# Reading an antibody interface with the nitrite reductase small subunit

The starting design is an antibody Fv modelled against strands and loops of the nitrite reductase (NADH) small subunit from Mycobacteriales. Every structure and binding verdict here comes from prediction, not measurement.

Target: MTVIDSHTSVPNDLSRDWTPACTLDALIPGRGVAVLLRGGTQAALFLLDDGRLFAVGNIDPYGRAAVMSRGLVGDRGGEPTVASPLLKQVFSLVDGRCLDDAEVSLGSFEVATVEGVVLVRGGST

Starting design: VH: QVQLQESGPGLVKPSETLSLTCTVSGFSDIDNPMHWVRQAPGKGLEWLGVINILRKTTYNTPFTSRLTISVDTSKNQFSLKLSSVTAADTAVYYCARAQNTAFDHWGQGTLVTVSS VL: EIVLTQSPDFQSVTPKEKVTITCRASQSVGSSLHWYQQKPDQSPKLLIKHASTLESGIPSRFSGSGSGTDFTLTINSLEAEDAATYYCQQGKKNLATFGQGTKLEIK

The predicted pose of the binder on its target:
Amino acid sequence: MTVIDSHTSVPNDLSRDWTPACTLDALIPGRGVAVLLRGGTQAALFLLDDGRLFAVGNIDPYGRAAVMSRGLVGDRGGEPTVASPLLKQVFSLVDGRCLDDAEVSLGSFEVATVEGVVLVRGGST
Amino acid sequence: QVQLQESGPGLVKPSETLSLTCTVSGFSDIDNPMHWVRQAPGKGLEWLGVINILRKTTYNTPFTSRLTISVDTSKNQFSLKLSSVTAADTAVYYCARAQNTAFDHWGQGTLVTVSS
Amino acid sequence: EIVLTQSPDFQSVTPKEKVTITCRASQSVGSSLHWYQQKPDQSPKLLIKHASTLESGIPSRFSGSGSGTDFTLTINSLEAEDAATYYCQQGKKNLATFGQGTKLEIK
């Protein structure tokens, strides 16, 4: 996994809540990577074949393990999804909700790309 | 703050090529998916195409033979070329940035009139 | 090709009333359905993203609901400044289609 050094230049207005994850070129479409956000929260970052970027929580709430970055990317009725590699529950990449259980969510995080560096914003539901 | 500015000629003759540029400024870079949308006078919004973060272009079906969208990363610019224009191509042309498929930033729009 | 059909095409509305605009997709778009407001001679402005998420800076009288094929934009207690044309837009697989628009006027 390629991880951008914290010394990578980030514009001042992005530096407070944003974690540099990697260069865009380091991502493999259809696969996720784990990102440790500032504050210790772990996100799973995904690049899709159509160029969309999503970040959700990396902790599988059913298996209680940090595995969602290894999940299977899919599509359910037009919703981009990731399935847990452990227990197969399916979650929206858009907002992190479990599609089969409205009370369960991974959470989601904003993603931006600045000068070829992918950034993930912590702290939002 | 992200800002988008369209530029190009306001008048184009029939059968010629319409050429527009969108300049992106602010903290957002040119790697976000960038779209072109147009609106004929008194009509609704019509999507033209996208260049996505992977540099792949996709065009709306009626335009596949006439439309080229490109990017110049050194200038933070996106370009639209529409060949063989007719009066039906008269419209306001917008560039728009997508964030997870939502167009959260739009340019001011530029009117292009196709007239002899 | 995904077609979005809005209803109504036009509505004249009294201030303070609740307004509901619908958007039906010809096939499922999941939650990739967004709403825009466009005032005369202005660029469209994003109101609601991903069916139900209010864009930052948009008044809370706007809300959205739905998923799949049937979506609704609601304006609770319409204000005079809300006179505009409203569009839905789907973004499935990073493509886009707009509805035909719904024009609201204040009576």

The prefixes H: and L: mark the antibody's heavy and light chains, and unprefixed residues belong to the target. Numbering is sequential along each chain.

H:Ile53 rests against Leu24, Gly51 and Leu53, while polar heavy-chain side chains hydrogen-bond to the target's backbone at Asp50, Val111, Glu115 and Gly116. The light chain's CDR-L1 loop lies along Gly77 to Glu79. This design is the current lead as we begin.

## 1. H:Gln99Val

Problem: In CDR-H3, H:Gln99 hydrogen-bonds to the Val111 backbone. Is the valine mutant a weaker or stronger partner?

Solution: Weaker, the prediction suggests. No reliable pose emerges, perhaps because valine's side chain cannot supply that bond.

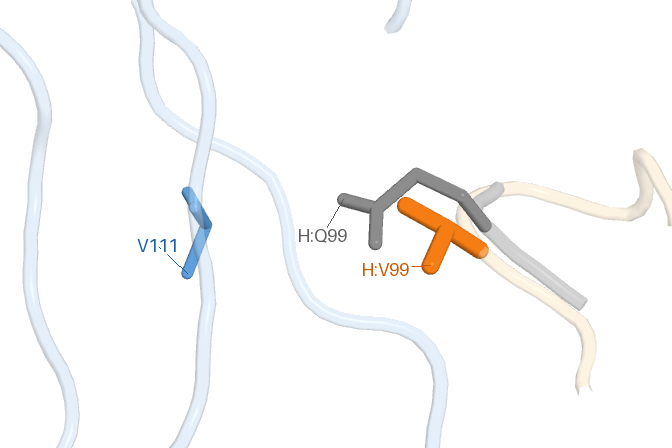
H:Gln99Val beside Val111, with the old side chain gray, the new one orange and target residues blue. Each close-up shows one of several predicted models, with close polar atoms joined by dashes; the text goes by what most predictions agree on, which may be fewer bonds.

## 2. H:Asn52Arg

Problem: In CDR-H2, H:Asn52 bonds to the Asp50 backbone. Is an arginine mutant likely to gain or lose affinity?

Solution: It is predicted to lose affinity. Its placement is uncertain, but arginine may be too long for this spot despite its complementary charge.

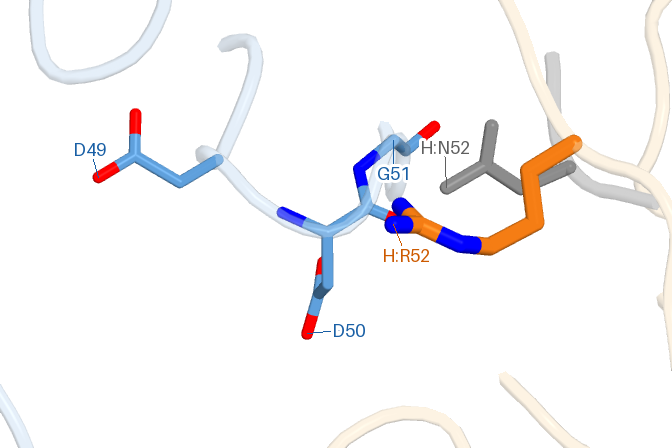
H:Asn52Arg with Asp49, Asp50 and Gly51.

## 3. H:Phe27Tyr, L:Ser31Asn and L:Asn94Gln

Problem: H:Phe27 touches Leu14, L:Ser31 bonds to Glu79, and L:Asn94 bonds to the Asp50 backbone while contacting Arg52. Do these mutations undermine what the current lead does well?

Solution: Yes, predicted binding suffers. The mutant has no dependable pose. Each side chain grows and might crowd its neighbours, but none can be singled out.

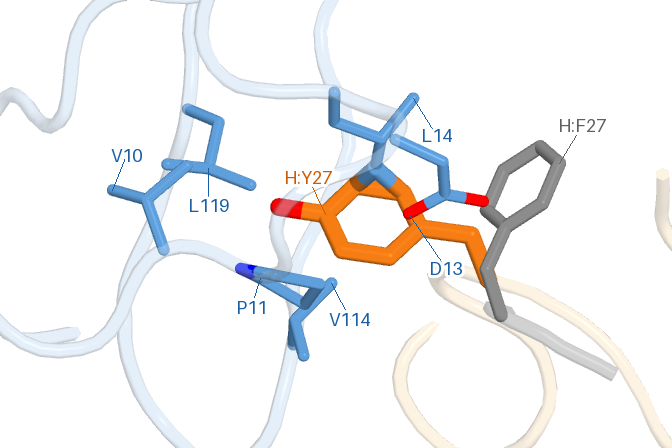
H:Phe27Tyr with nearby residues including Leu14 and Val114.

## 4. H:Leu54Trp

Problem: In CDR-H2, H:Leu54 lies against Gly51. Could tryptophan give a tighter hold?

Solution: No, the computed hold is looser. The model cannot place the mutant confidently, and the bulky ring may not fit so near the target's backbone.

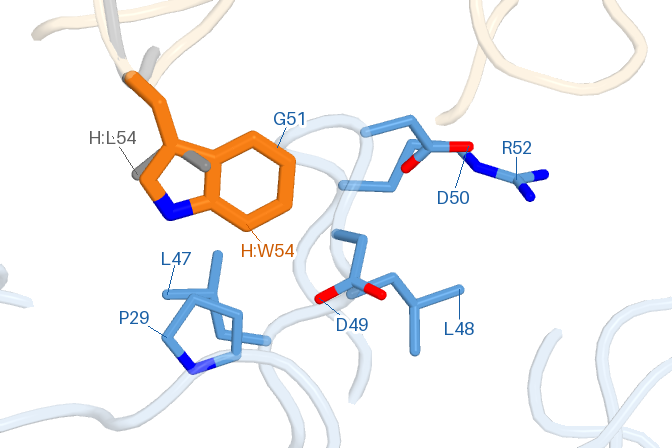
H:Leu54Trp with Pro29 and Leu47 through Arg52.

## 5. L:Ser31His

Problem: L:Ser31 bonds to Glu79 through both backbone and side chain. True or false: the histidine mutant would outperform the current lead?

Solution: False, it is expected to underperform. Its pose is unresolved, but a ring probably cannot reproduce the small hydroxyl's bonding geometry.

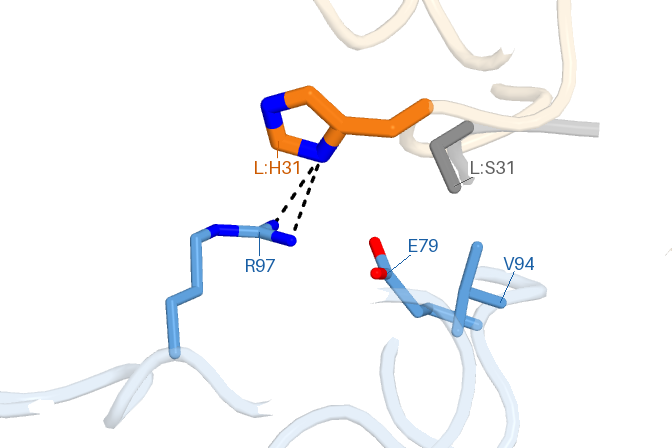
L:Ser31His with Glu79, Val94 and Arg97.

## 6. L:Ser31His, L:His50Val and L:Lys92Leu

Problem: L:Ser31 holds Glu79, L:His50 touches Val94, and L:Lys92 touches Gly78. Which better describes this mutant, a stronger binder or a weaker one?

Solution: A weaker one in the prediction, without a trustworthy pose. L:Ser31His is unfavorable alone, so we learn little about its companions.

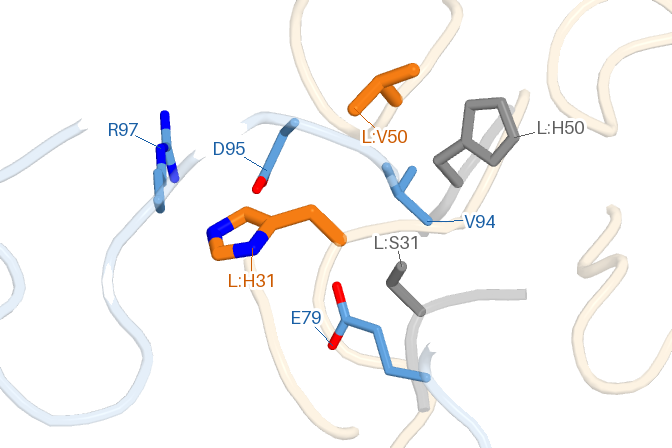
L:Ser31His and L:His50Val with Glu79, Val94, Asp95 and Arg97.

## 7. H:Asp29Arg, L:Gly30Ser and L:Ser31Tyr

Problem: H:Asp29 bonds to the Glu115 backbone, L:Gly30 to the Gly77 backbone, and L:Ser31 to Glu79. Is this mutant a weaker or stronger partner?

Solution: Weaker, by the model's account. No convincing pose appears. Enlarging adjacent CDR-L1 residues may spoil their close approach, though the mutations are not separated here.

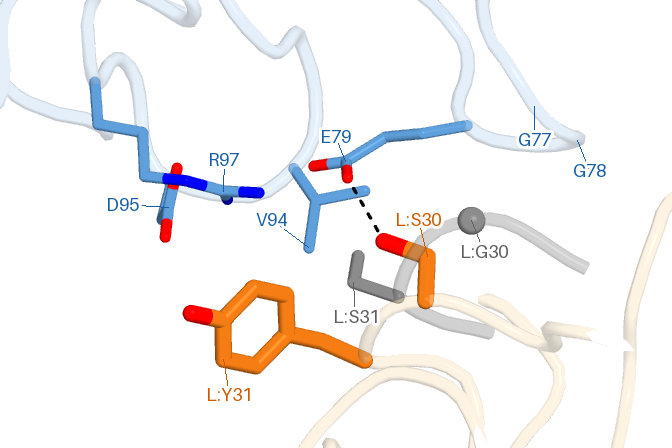
L:Gly30Ser and L:Ser31Tyr with residues including Gly77, Gly78 and Glu79.

## 8. H:Asp29Arg

Problem: Now only H:Asp29, the CDR-H1 partner of the Glu115 backbone, changes. Is affinity likely to rise or fall?

Solution: It is predicted to rise, and this mutant becomes the current lead. Arginine packs against Glu115, where a positive charge plausibly suits better than a negative one. This points to the light-chain mutations as the previous mutant's trouble.

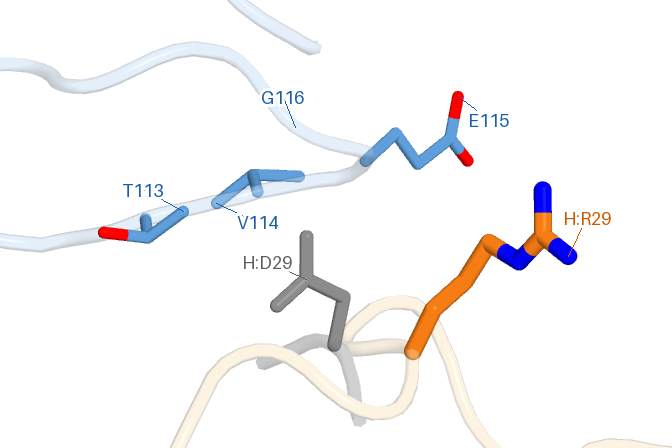
H:Asp29Arg with Thr113 through Gly116.

## 9. H:Asn52His, H:Gln99Phe and L:Lys93Asp

Problem: H:Asn52 and H:Gln99 bond to the backbone at Asp50 and Val111, while L:Lys93 grazes Asp50, Arg52 and Asp75. Do these mutations undermine the current lead?

Solution: Yes, modelled binding weakens and the pose is uncertain. Lost hydrogen bonds or a new acid near the target's aspartates could be responsible.

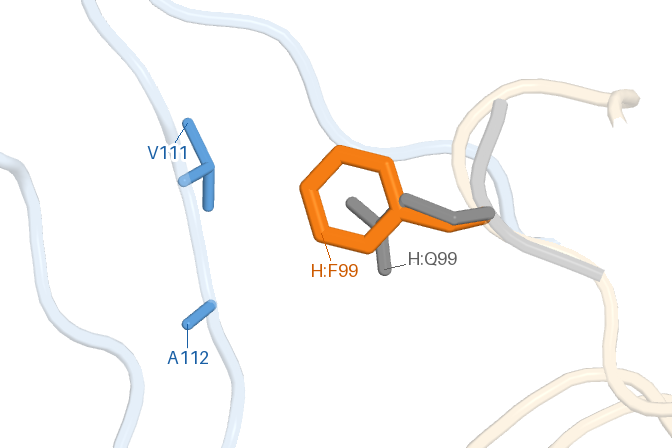
H:Gln99Phe with Val111 and Ala112.

## 10. H:Asn100Gln, H:Thr101Gly and L:Lys92Thr

Problem: In CDR-H3, H:Asn100 touches Phe54 and H:Thr101 touches Arg52. In CDR-L3, L:Lys92 meets Gly78. Could these mutations tighten the hold?

Solution: Yes, the predicted hold is tighter, and all three carry forward. H:Gln100 keeps the Phe54 contact and adds a hydrogen bond to the Leu53 backbone. H:Gly101 only brushes Arg52, L:Thr92 stays against Gly78, and L:Asn94 loses its bond to Asp50. Glutamine's longer reach may help, but the credit belongs to the set.

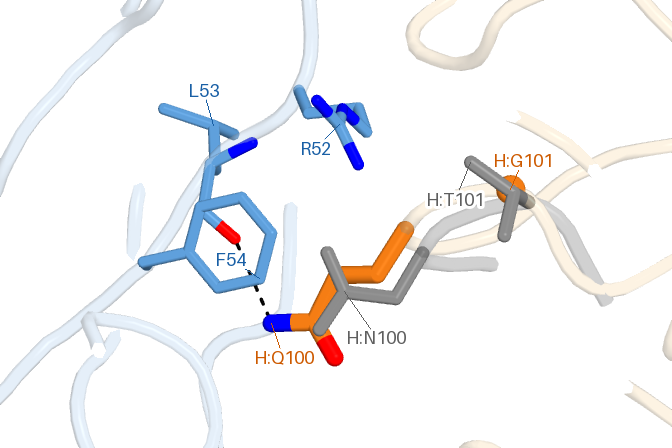
H:Asn100Gln and H:Thr101Gly with Arg52, Leu53 and Phe54.

## 11. H:Leu54Thr, L:Ser28Gly and L:Ser31Asn

Problem: H:Leu54 now contacts Pro29 and Asp49, L:Ser28 bonds to the Gly77 backbone, and L:Ser31 holds Glu79. True or false: this mutant would outperform the current lead?

Solution: False, it is predicted to fall far short. Without a reliable pose, we can only suspect reduced hydrophobic packing and disrupted CDR-L1 bonds.

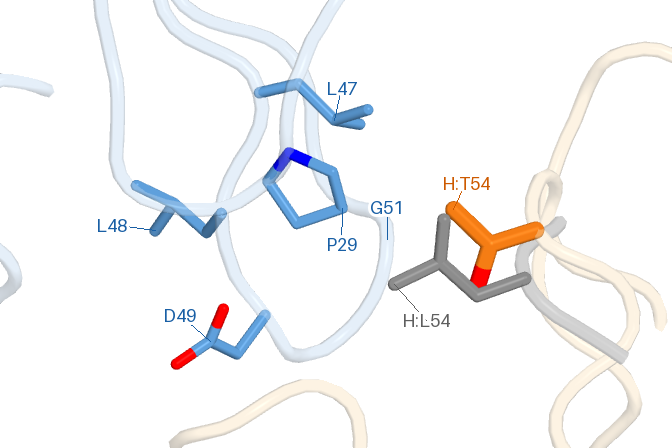
H:Leu54Thr with residues including Pro29, Leu47 and Asp49.

## 12. L:Thr92Leu

Problem: L:Thr92 sits against Gly78. Does leucine make a stronger binder than the current lead, or a weaker one?

Solution: A stronger one in the model, so leucine is kept. It still touches Gly78, while L:Lys93 now packs against Asp50, and L:Asn94 regains its Asp50 backbone bond and Arg52 contact. The larger nonpolar side chain may seat the whole loop better.

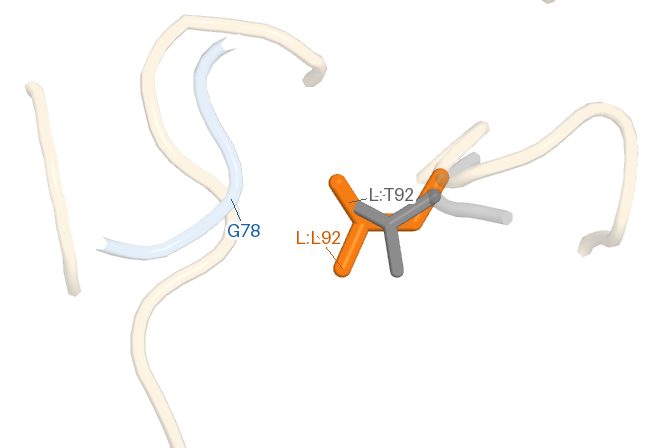
L:Thr92Leu beside Gly78.

## 13. L:Ser31Ala

Problem: Alanine removes the hydroxyl that L:Ser31 offers Glu79. Is this mutant a weaker or stronger partner?

Solution: Far weaker, the prediction indicates. Alanine merely skims Glu79, Val94, Asp95 and Arg97, and the antibody shifts. L:Ser28 and L:Gly30 let go of Gly77, and a new salt bridge between L:Lys49 and Glu110 fails to compensate. Small size is evidently not enough: the hydroxyl seems to anchor the loop.

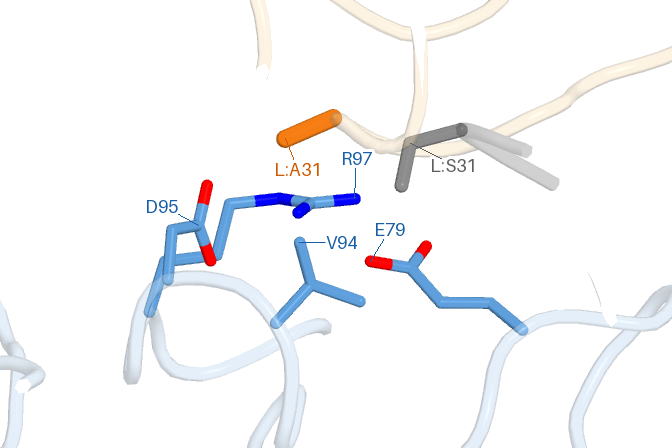
L:Ser31Ala with Glu79, Val94, Asp95 and Arg97.

## 14. H:Gly26Asn, H:Phe27Trp and L:Gly30Asp

Problem: H:Gly26 has no lasting target contact, H:Phe27 now just grazes Thr8, and L:Gly30 bonds backbone to backbone with Gly77. Is this mutant likely to gain or lose affinity?

Solution: A large loss is predicted, with no settled pose. Aspartate near Glu79 could be repelled, though the heavy-chain mutations may also contribute.

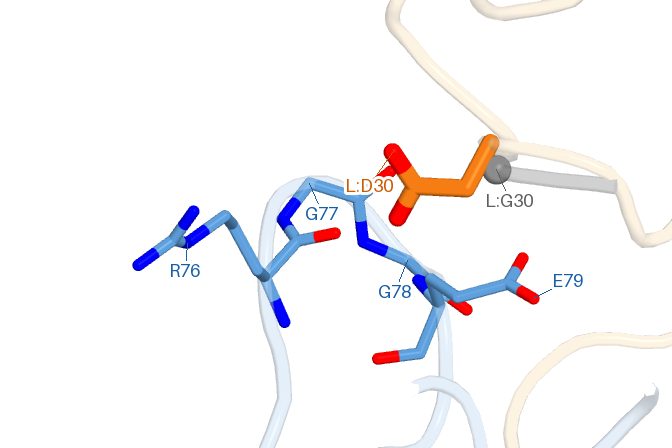
L:Gly30Asp with Arg76 through Glu79.

## 15. H:Gln99Tyr

Problem: H:Gln99 still bonds to the Val111 backbone. Does tyrosine undermine what the current lead does well?

Solution: No, it is predicted to build on it, and the mutation is kept. Tyrosine also bonds to that backbone, which the valine and phenylalanine side chains cannot do. The contacts do not explain its advantage over glutamine.

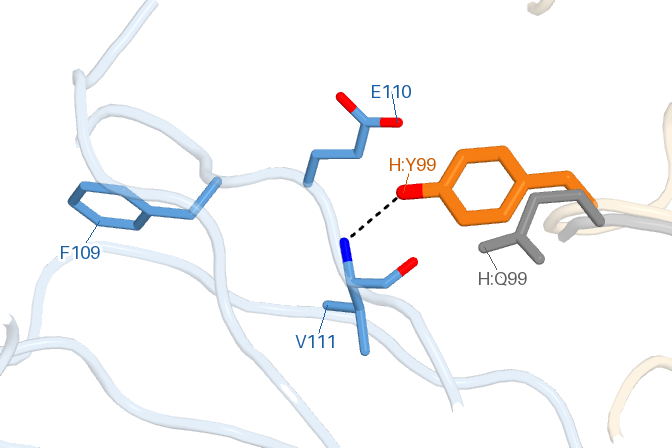
H:Gln99Tyr with Phe109, Glu110 and Val111.

## 16. H:Arg29Leu, H:Asp31Leu and L:Gly30Ala

Problem: H:Arg29 now forms a salt bridge with Glu115. H:Asp31 touches Thr113 and bonds to the backbone of Glu115 and Gly116, and L:Gly30 bonds to Gly77. Could these nonpolar replacements tighten the hold?

Solution: No, the computed hold is far looser. H:Leu29 makes no consistent contact. H:Leu31 packs against Thr113 and Gly116 and bonds to Thr113 through its own backbone. L:Ala30 touches Glu79 but lacks the Gly77 bond, while L:Ser28 and L:Lys93 lose their packing. The new contacts probably cannot repay the lost polar ones.

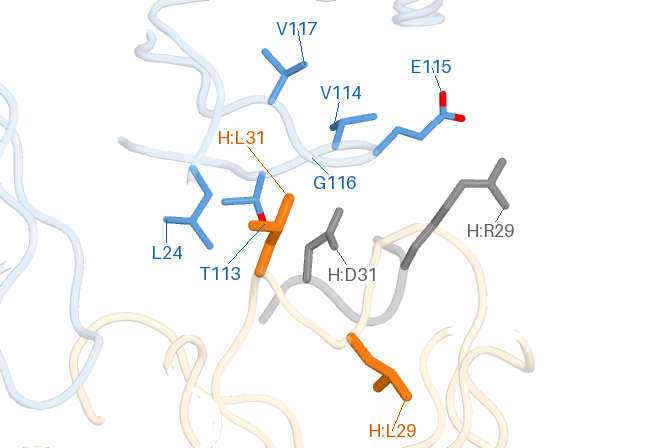
H:Asp31Leu and H:Arg29Leu with Leu24 and Thr113 through Val117.

## What the target asks of a binder

Mutant 15 is the best design, with far better predicted binding than the start. It carries H:Asp29Arg, H:Gln99Tyr, H:Asn100Gln, H:Thr101Gly and L:Lys92Leu.

Final design: VH: QVQLQESGPGLVKPSETLSLTCTVSGFSRIDNPMHWVRQAPGKGLEWLGVINILRKTTYNTPFTSRLTISVDTSKNQFSLKLSSVTAADTAVYYCARAYQGAFDHWGQGTLVTVSS VL: EIVLTQSPDFQSVTPKEKVTITCRASQSVGSSLHWYQQKPDQSPKLLIKHASTLESGIPSRFSGSGSGTDFTLTINSLEAEDAATYYCQQGLKNLATFGQGTKLEIK

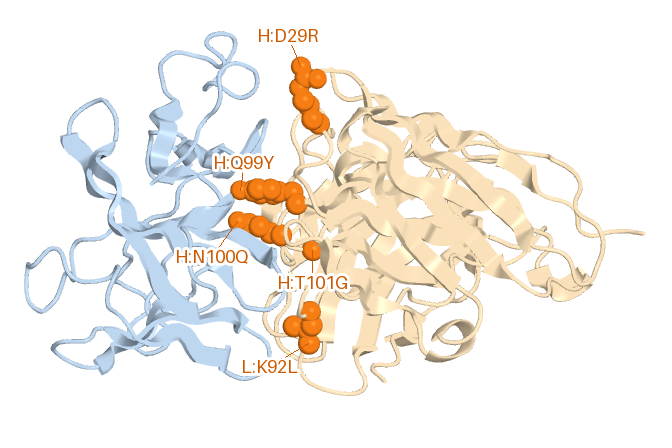
The final complex, with the target pale blue, the binder pale orange and side chains that differ from the start as orange spheres.

The predictions favor side chains that hydrogen-bond to the target's exposed backbone: H:Asp31 at Glu115 and Gly116, H:Asn52 and L:Asn94 at Asp50, H:Tyr99 at Val111, and H:Gln100 at Leu53, though that glutamine is tested only alongside other mutations. They also favor a positive H:Arg29 facing Glu115 and a nonpolar L:Leu92 against Gly78, while H:Ile53 and H:Leu54 supply hydrophobic packing around Leu24, Leu47 and Pro29.

In CDR-L1, they favor small residues, with L:Ser28 and L:Gly30 beside Gly77 and especially the L:Ser31 hydroxyl at Glu79. Every mutant replacing that serine is predicted to bind worse. The predictions likewise argue against arginine at H:52, tryptophan at H:54, and side chains at H:99 that cannot form a hydrogen bond.